# A minibinder for Cocleimonas thioredoxin

The target is thioredoxin from Cocleimonas, possibly one domain of it: MNKVAELDEFTIHEVLSDLDGIALVFFSGPHCASCHHLKSLLNTEFKKFVDHFHDFAAFEIKADKAAALVNEFGVFHLPSMYLYNDGEFHCELHAEAITRKLIEAIELALTKPAEEEP

The starting binder has 88 residues: NRVNAFFDEAAGLFLVAVGDEETGEMEIAIPAEGLSEDEARARVEAFLPDEDDDDDEDLIRDVERETRRGHEVYVVTLSLAEVLRRLQ

This is the structural model for those sequences.
């Protein structure tokens, strides 16, 4: 079952502002193998994220369909990952697409103040 | 706006190019660590090989070095028309 919901420029603010807990949002492209790997990891290992964070959601923004968001976020590489906490932008997330490394990166990011929204 | 992605084998990253039809330009940022401007230009040319025999306009209009979110990058400005021509 696909656990990664799609967002676009029309849905992103409403969807994210209504969420409690952790949301991981990433930009993807159609020929981006590392994007496909990240999405697959999030789907197959979703339970581990929920077990750790309790309230966890994952979202994909397709860069080739959502150019307005690409511009707004200043996206220059794929995948690009962003963390939201309780409906608020927290940071750009930099981590290898390995479950333990992603969890550790999210934990570390949450110990720091939120970055300026793009 | 128009978005394309190009795989940079040396960096192991998919790089995003954003085009603007009003200016006729497309912009791509390339990680600059360990890379000269000439090497960055060569990488961009390699993403978009020119198979046309005609003497055509330059693909690259400008290269500037910037810092984005703690990373040094070359911001390469491309002719949008030339990008689209080479993608055919």
């Amino acid at each position: 079952m696909n656990k990664v919901a799609e967002l676009d420029e029309f849905t992103i603010h409403e969807v994210l502002s209504d969420l409690d807990g952790i949301a991981l949002v990433f930009f993807s492209g159609p020929h981006c193998a590392s994007c496909h790997h990240l999405k697959s990891l999030l789907n197959t290992e979703f339970k581990k994220f929920v077990d750790h964070f309790h309230d966890f959601a994952a979202f994909e923004i397709k860069a080739d369909k959502a150019a307005a968001l690409v511009n707004e976020f200043g996206v220059f590489h794929l995948p690009s990952m962003y963390l939201y906490n309780d409906g608020e932008f927290h940071c750009e997330l930099h981590a290898e697409a390995i479950t333990r490394k992603l969890i550790e990166a999210i934990e570390l990011a949450l110990t720091k103040p939120a970055e300026e929204e793009p | 706006n128009r978005v394309n992605a190009f795989f940079d084998e040396a960096a192991g990253l998919f790089l995003v190019a954003v085009g603007d039809e009003e200016t006729g330009e497309m912009e791509i940022a390339i990680p600059a660590e360990g890379l000269s401007e000439d090497e960055a230009r060569a990488r961009v040319e390699a993403f978009l090989p020119d198979e046309d025999d005609d003497d055509d306009e330059d693909l690259i209009r400008d290269v500037e070095r910037e810092t984005r979110r703690g990373h040094e990058v070359y911001v390469v400005t491309l002719s949008l028309a030339e990008v689209l021509r080479r993608l055919q």

A binder strand pairs with the target's Phe76–Leu78 loop through backbone hydrogen bonds from Phe14 and Val16. Around it, the binder's Ala29 and Val73 touch Phe76, Val3 meets the target's Ala63 and Ala67, and Arg69 reaches the target's Glu92.

Nothing here is measured: all structures and effects on binding are model predictions. Every mutation is in the binder, and each trial is compared with the parent, the best design so far.

## The paired strand and its neighbours

Trial 1 changes valine 16 to methionine and alanine 29 to valine. Predicted affinity falls sharply. Both original residues touch the target's Phe76, so enlarging them may crowd it, but the variant has no reliable pose to check.

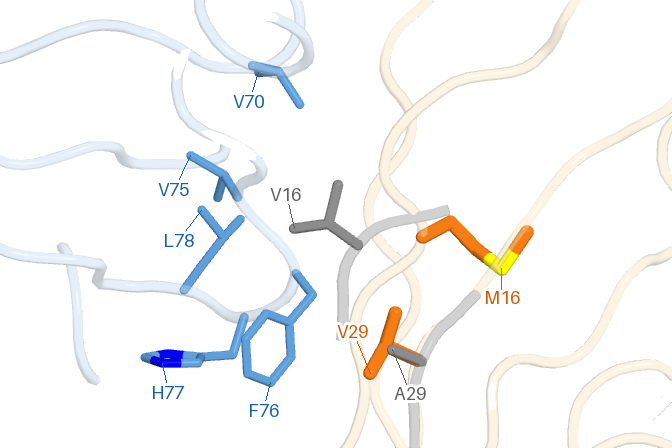
Valine 16 to methionine and alanine 29 to valine, overlaid on the parent's pose near target Phe76, with old side chains gray, new ones orange and target residues blue. The close-ups each come from a single predicted structure, whose polar contacts are dashed; a bond that most other predictions lack is treated as absent in the text.

With alanine 29 to glutamate and arginine 69 to glutamate, trial 2 is far less likely to bind, by the model. Arg69 forms a salt bridge with the target's Glu92, which glutamate could repel, and Glu29 would put charge beside the target's Phe76. Neither idea can be confirmed, as placement is uncertain.

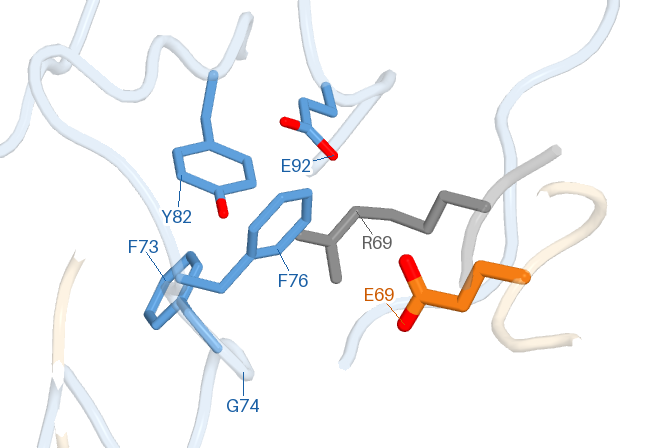
Arginine 69 to glutamate, with target Gly74, Tyr82 and Glu92.

Trial 3, valine 3 to arginine plus leucine 15 to tyrosine, is predicted to bind much more weakly. No dependable complex emerges. The target's Ala63 and Ala67 plausibly suit compact valine better than a long, charged chain, though the added bulk at 15 may also matter.

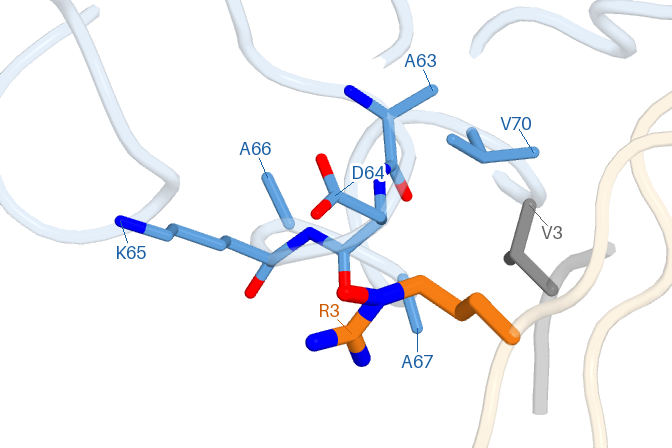
Valine 3 to arginine beside target Ala63, Asp64 and Ala67.

Phenylalanine 14 to leucine and leucine 15 to tryptophan make up trial 4, and predicted affinity drops steeply. In the parent, Phe14 rests on the target's His31 and Cys32, while Leu15 only grazes Phe76 and His77. Either mutation could disturb the paired strand; the new contacts are unresolved.

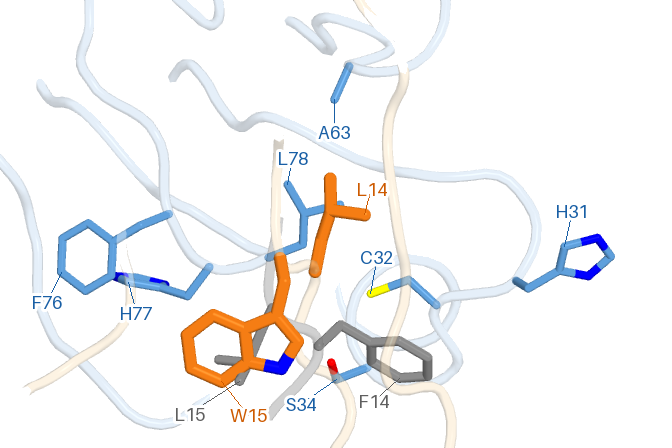
Phenylalanine 14 to leucine and leucine 15 to tryptophan, near target His31, Cys32 and His77.

In trial 5, valine 16 to phenylalanine and alanine 29 to tyrosine leave the design far less likely to bind, by the model. There is no trustworthy pose, but two rings may not fit where small side chains meet the target's Phe76.

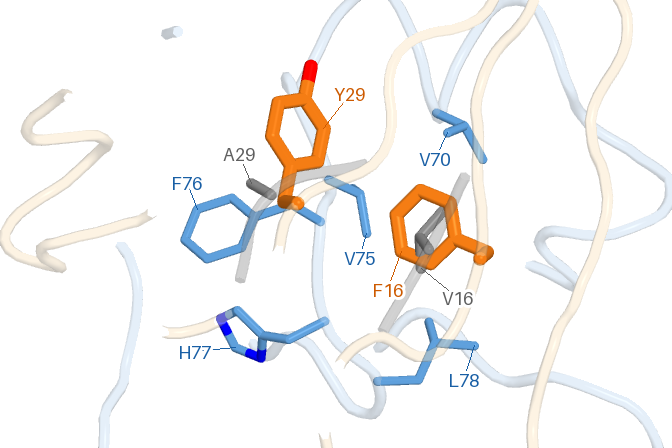
Valine 16 to phenylalanine and alanine 29 to tyrosine around target Phe76.

Trial 6 takes asparagine 1 to glycine and phenylalanine 14 to valine. It is predicted to bind more weakly and cannot be placed reliably. Asn1 only brushes the target's Ala67 and Asn71, making position 14 the likelier, though unproven, cause.

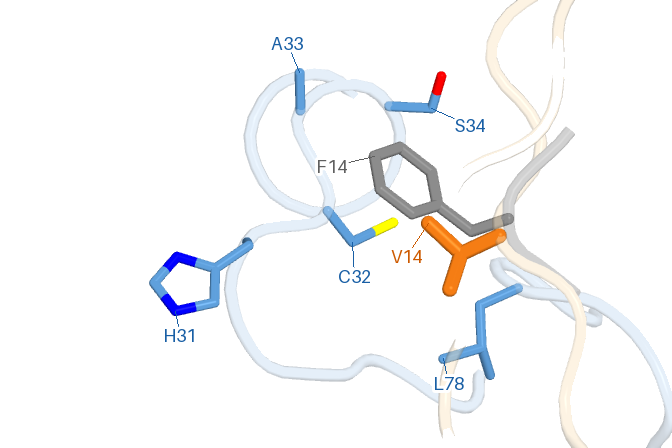
Phenylalanine 14 to valine, with target His31, Cys32 and Leu78.

Trial 7 pairs valine 16 to alanine with valine 18 to tyrosine, and predicted affinity falls a long way. Alanine would cover less of the target's Val75–Leu78 stretch, while tyrosine adds bulk near its Val70 and Asn71. The pose is too uncertain to separate these effects.

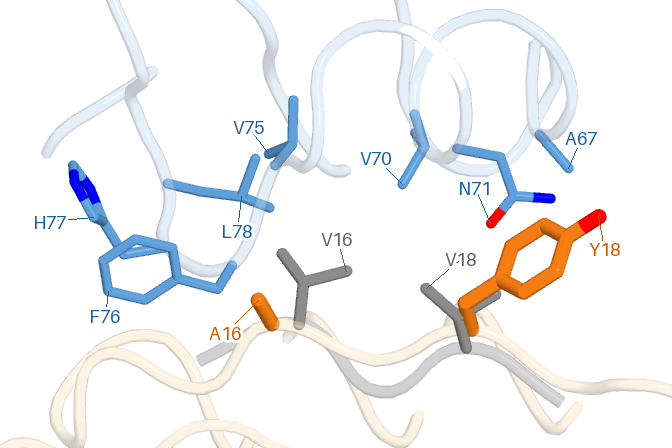
Valine 16 to alanine and valine 18 to tyrosine, overlaid on the parent's pose near target Asn71 and Val75.

After phenylalanine 14 to alanine and arginine 69 to lysine, trial 8 is less likely to bind, by the model. Its contacts are undetermined. Lysine keeps the charge facing the target's Glu92, so stripping position 14 to a methyl group seems the bigger disturbance.

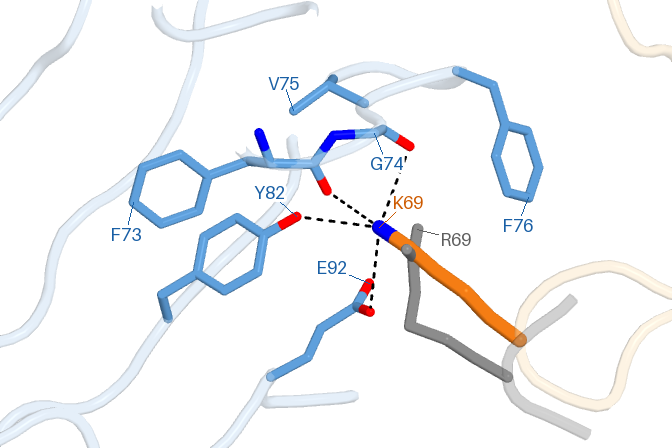
Arginine 69 to lysine, with target Gly74 and Glu92.

Trial 9 combines asparagine 1 to glutamine, phenylalanine 14 to methionine, valine 16 to serine and alanine 29 to isoleucine. It is predicted to bind far more weakly, with no settled pose. Polar serine against the target's hydrophobic Val75 and Leu78 is one suspect among several.

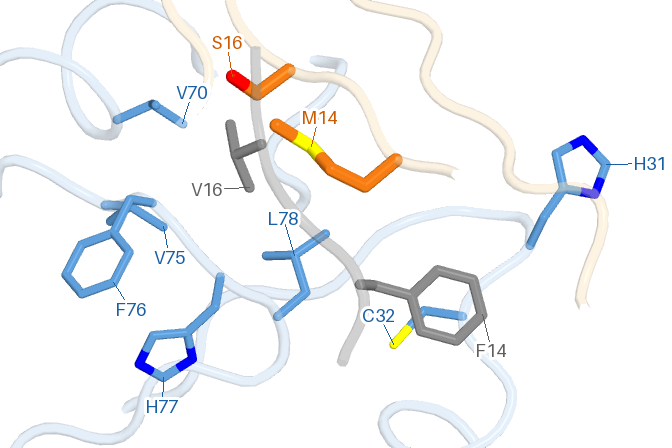
Phenylalanine 14 to methionine and valine 16 to serine, overlaid on the parent's pose near target Cys32 and Leu78.

For trial 10, leucine 15 to methionine and arginine 69 to lysine, predicted affinity is essentially unchanged, and the parent stays. Met15 settles against the target's His77. Lys69 keeps the Glu92 salt bridge and Gly74 backbone hydrogen bond, adding bonds to Tyr82 and the Phe73 backbone without net benefit. Lysine's apparent acceptability points toward Ala14 as the problem in trial 8.

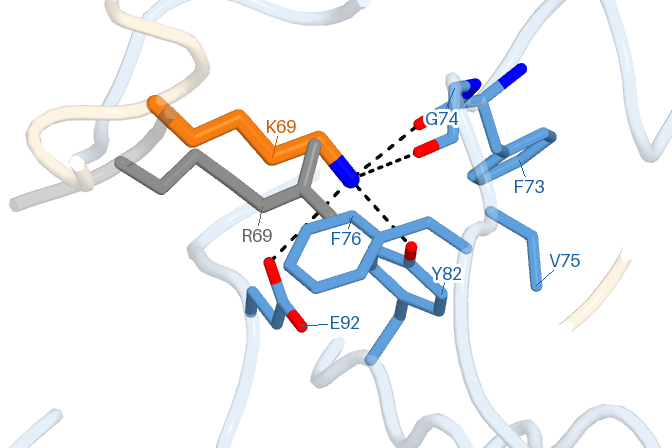
Arginine 69 to lysine among target Phe73, Gly74, Tyr82 and Glu92.

Trial 11 brings valine 3 to isoleucine, alanine 5 to valine, leucine 15 to tryptophan and alanine 29 to isoleucine. Predicted affinity falls. All of these enlarge side chains facing the target's Ala63–Ala67 or Phe76–Leu78 stretches, so crowding is possible, although no firm pose shows it.

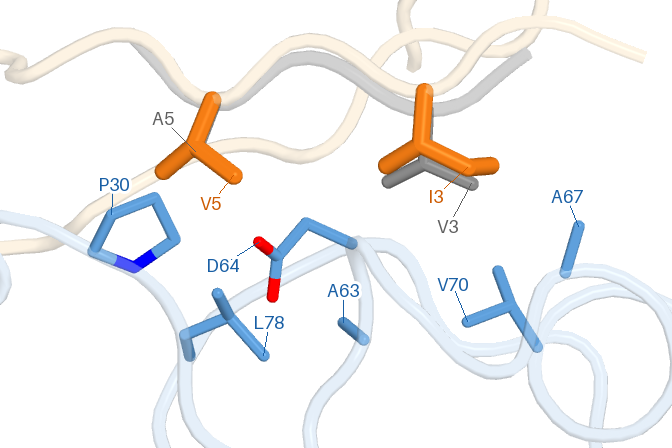
Valine 3 to isoleucine and alanine 5 to valine, near target Ala63, Ala67 and Leu78.

With valine 3 to tyrosine, and alanine 5, leucine 15 and valine 16 each to isoleucine, trial 12 is much less likely to bind, by the model. Placement is again unreliable. Tyrosine may be too large against the target's Ala63 and Ala67, but no mutation is isolated.

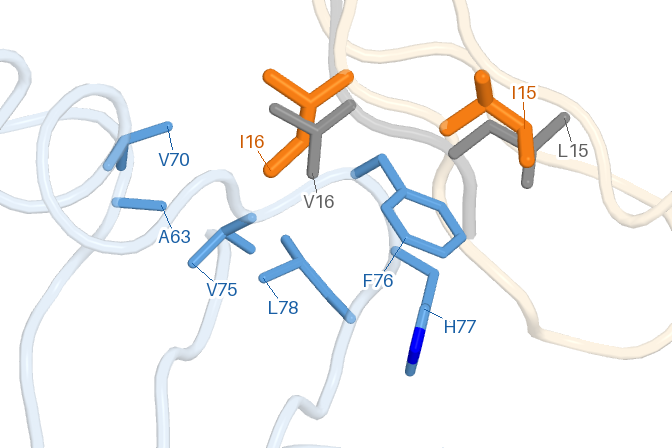
Valine 16 and leucine 15 to isoleucine, along target Val75–Leu78.

## The strand's flanks and the loop facing Glu92

Trial 13, phenylalanine 14 to threonine with arginine 69 to serine, is predicted to bind more tightly and becomes the parent. Thr14 gives up the ring's contacts with the target's His31 and Cys32, keeps the backbone bond to Leu78 and now also packs against that residue. Ser69 hydrogen-bonds to the target's Glu92, replacing the salt bridge and losing the Gly74 bond, while the binder's Val16 loses Val75.

Threonine suits strands, but so does the similarly shaped valine of trial 6. Its hydroxyl may be the difference, or Ser69 may deserve the credit.

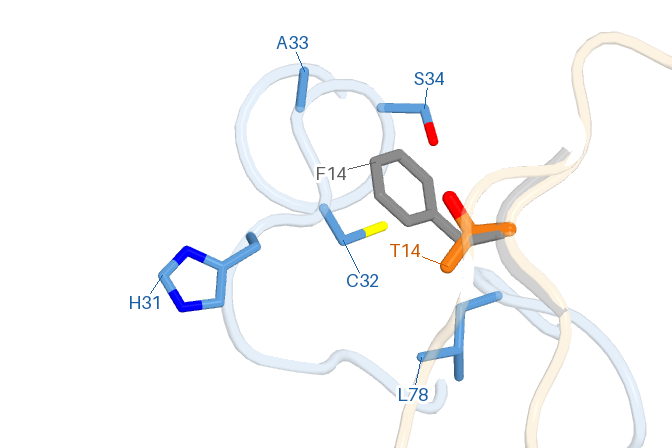
Phenylalanine 14 to threonine beside target His31, Cys32 and Leu78.

In trial 14, proline 49 to alanine and glycine 70 to arginine send predicted affinity far down. Neither original residue steadily touches the target, and the variant has no dependable pose, so contacts offer no explanation. Both may help shape the binder's loops.

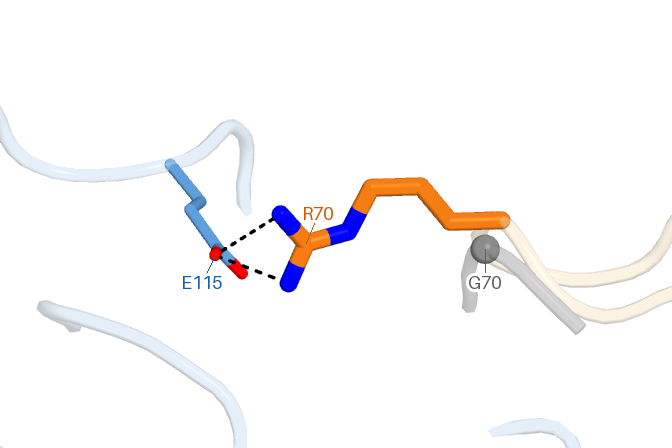
Glycine 70 to arginine, with target Glu115.

Trial 15 changes arginine 2 to phenylalanine, leucine 13 to glutamine, glutamate 33 to proline and serine 69 back to arginine. It is more likely to bind, by the model, and all four carry forward. Gln13 gains contact with the target's His77, Phe2 grazes Ala67, and Pro33 makes no steady contact. Arg69 trades serine's Glu92 bond for one to the target's Phe73 backbone and rests on Pro118.

Elsewhere, the binder's Val3 gains Val70, Val16 regains Val75, and Arg68 leaves Phe76. The benefit cannot be assigned to one mutation.

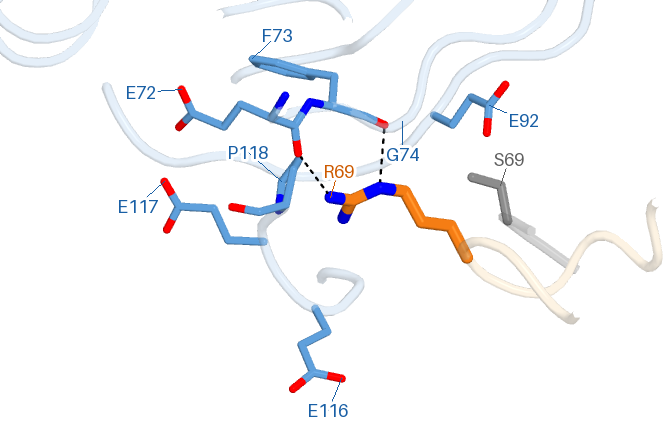
Serine 69 to arginine, with target Phe73, Glu92 and Pro118.

## The surface around Leu78 and Phe76

Glutamine 13 to valine and valine 16 to isoleucine, in trial 16, give a design predicted to bind much more weakly. Val13 loses the target's His77. Ile16 keeps the Phe76 backbone bond and adds Val70, but no longer touches His77 either. Losing that histidine or fitting isoleucine's branch may be costly, though the contacts hardly explain so large a drop.

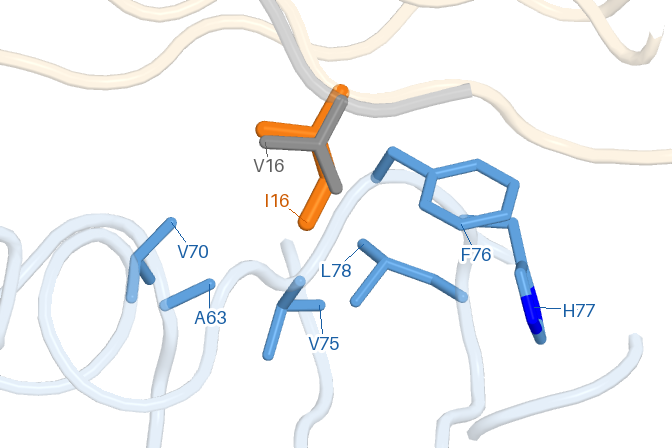
Valine 16 to isoleucine, with target Val70, Phe76 and His77.

Trial 17 changes valine 18 and histidine 71 to leucine. Predicted affinity holds about level, so neither is kept. Leu18 packs against the target's Asn71, which valine only skims. Leu71 stays on the target's Phe76 but cannot hydrogen-bond to Glu92, and the binder's Arg68 regains Phe76. Added packing may offset the lost bond.

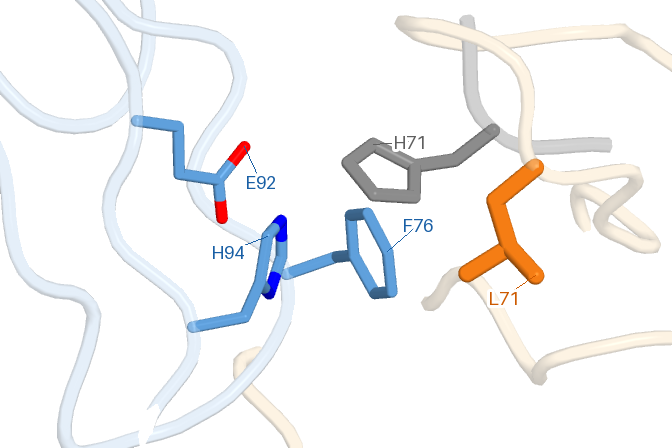
Histidine 71 to leucine near target Phe76, Glu92 and His94.

With alanine 5 to proline and valine 16 to leucine in trial 18, predicted affinity rises, giving a new parent. Where alanine barely reaches the target's Leu78, proline's ring meets Pro30, Asp64 and Leu78. Leu16 keeps its backbone bond and exchanges the target's His77 for Val70. The binder's Thr14 gains a hydrogen bond to the His31 backbone, and its His71 reaches the target's His94.

Leu16 touches the same residues as Ile16 does in trial 16, so the difference may lie in side-chain shape, Pro5 or the retained Gln13.

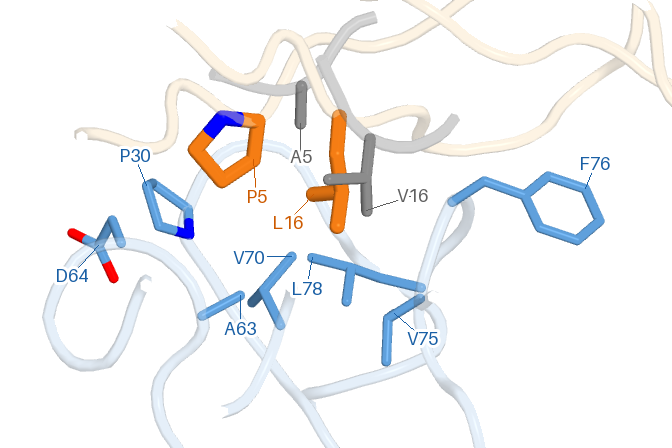
Valine 16 to leucine and alanine 5 to proline, with target Pro30, Asp64, Val70 and Leu78.

Trial 19, histidine 71 to asparagine plus alanine 81 to glutamate, is predicted to bind more tightly, and both mutations are kept. The binder's Asn71 retains the contact with the target's Phe76 and the hydrogen bond to Glu92, but loses His94. The binder's Arg68 gains Gly74, while helical position 81 makes no steady contact before or after. A compact amide may fit better here, but the contacts leave the cause open.

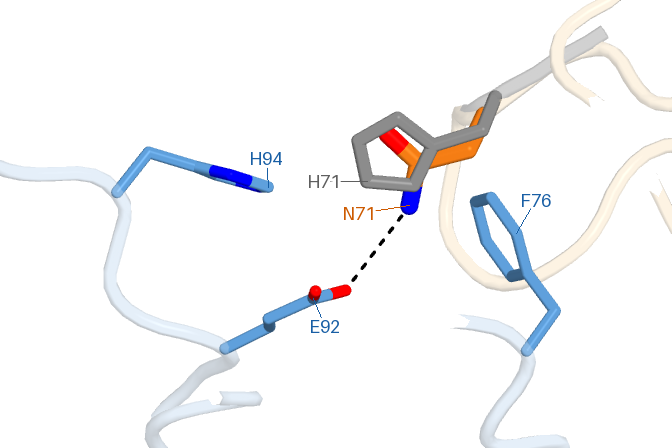
Histidine 71 to asparagine, with target Phe76, Glu92 and His94.

## What this target wants

The best design overall comes from trial 19. It has a confidently modelled interface and is predicted to bind far more tightly than the start: NFVNPFFDEAAGQTLLAVGDEETGEMEIAIPAPGLSEDEARARVEAFLPDEDDDDDEDLIRDVERETRRGNEVYVVTLSLEEVLRRLQ

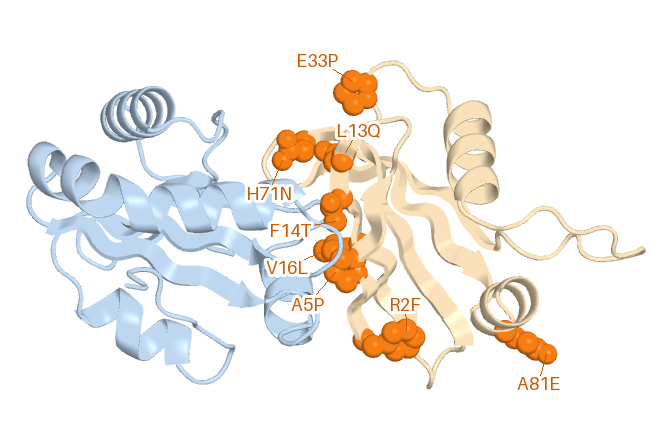
The final complex, with the target pale blue, the binder pale orange and side chains that differ from the start as orange spheres.

The predictions favor a strand paired with the target's Phe76 and Leu78 through the backbone of binder positions 16 and 14. They favor a medium aliphatic side chain at 16, leucine or valine, and threonine at 14, whose hydroxyl plausibly supplies the bond to the target's His31 backbone. Gln13 alongside covers the target's His77.

Compact binder residues complete the packing: Val3 against the target's Ala63–Val70 stretch, Pro5 against Pro30, Asp64 and Leu78, and Ala29, Pro31 and Val73 around Phe76. At the edge, the binder's Asn71 offers a hydrogen bond to the target's Glu92. Position 69 accommodates arginine, lysine or serine, and its arginine ends up against the target's Phe89, so the original salt bridge appears dispensable.

The predictions argue against enlarging positions 3 or 29, aromatics at 15 or 16, shrinking 16, glutamate at 69, and replacing Pro49 and Gly70 together. Every trial combines mutations, so these are tendencies rather than isolated effects.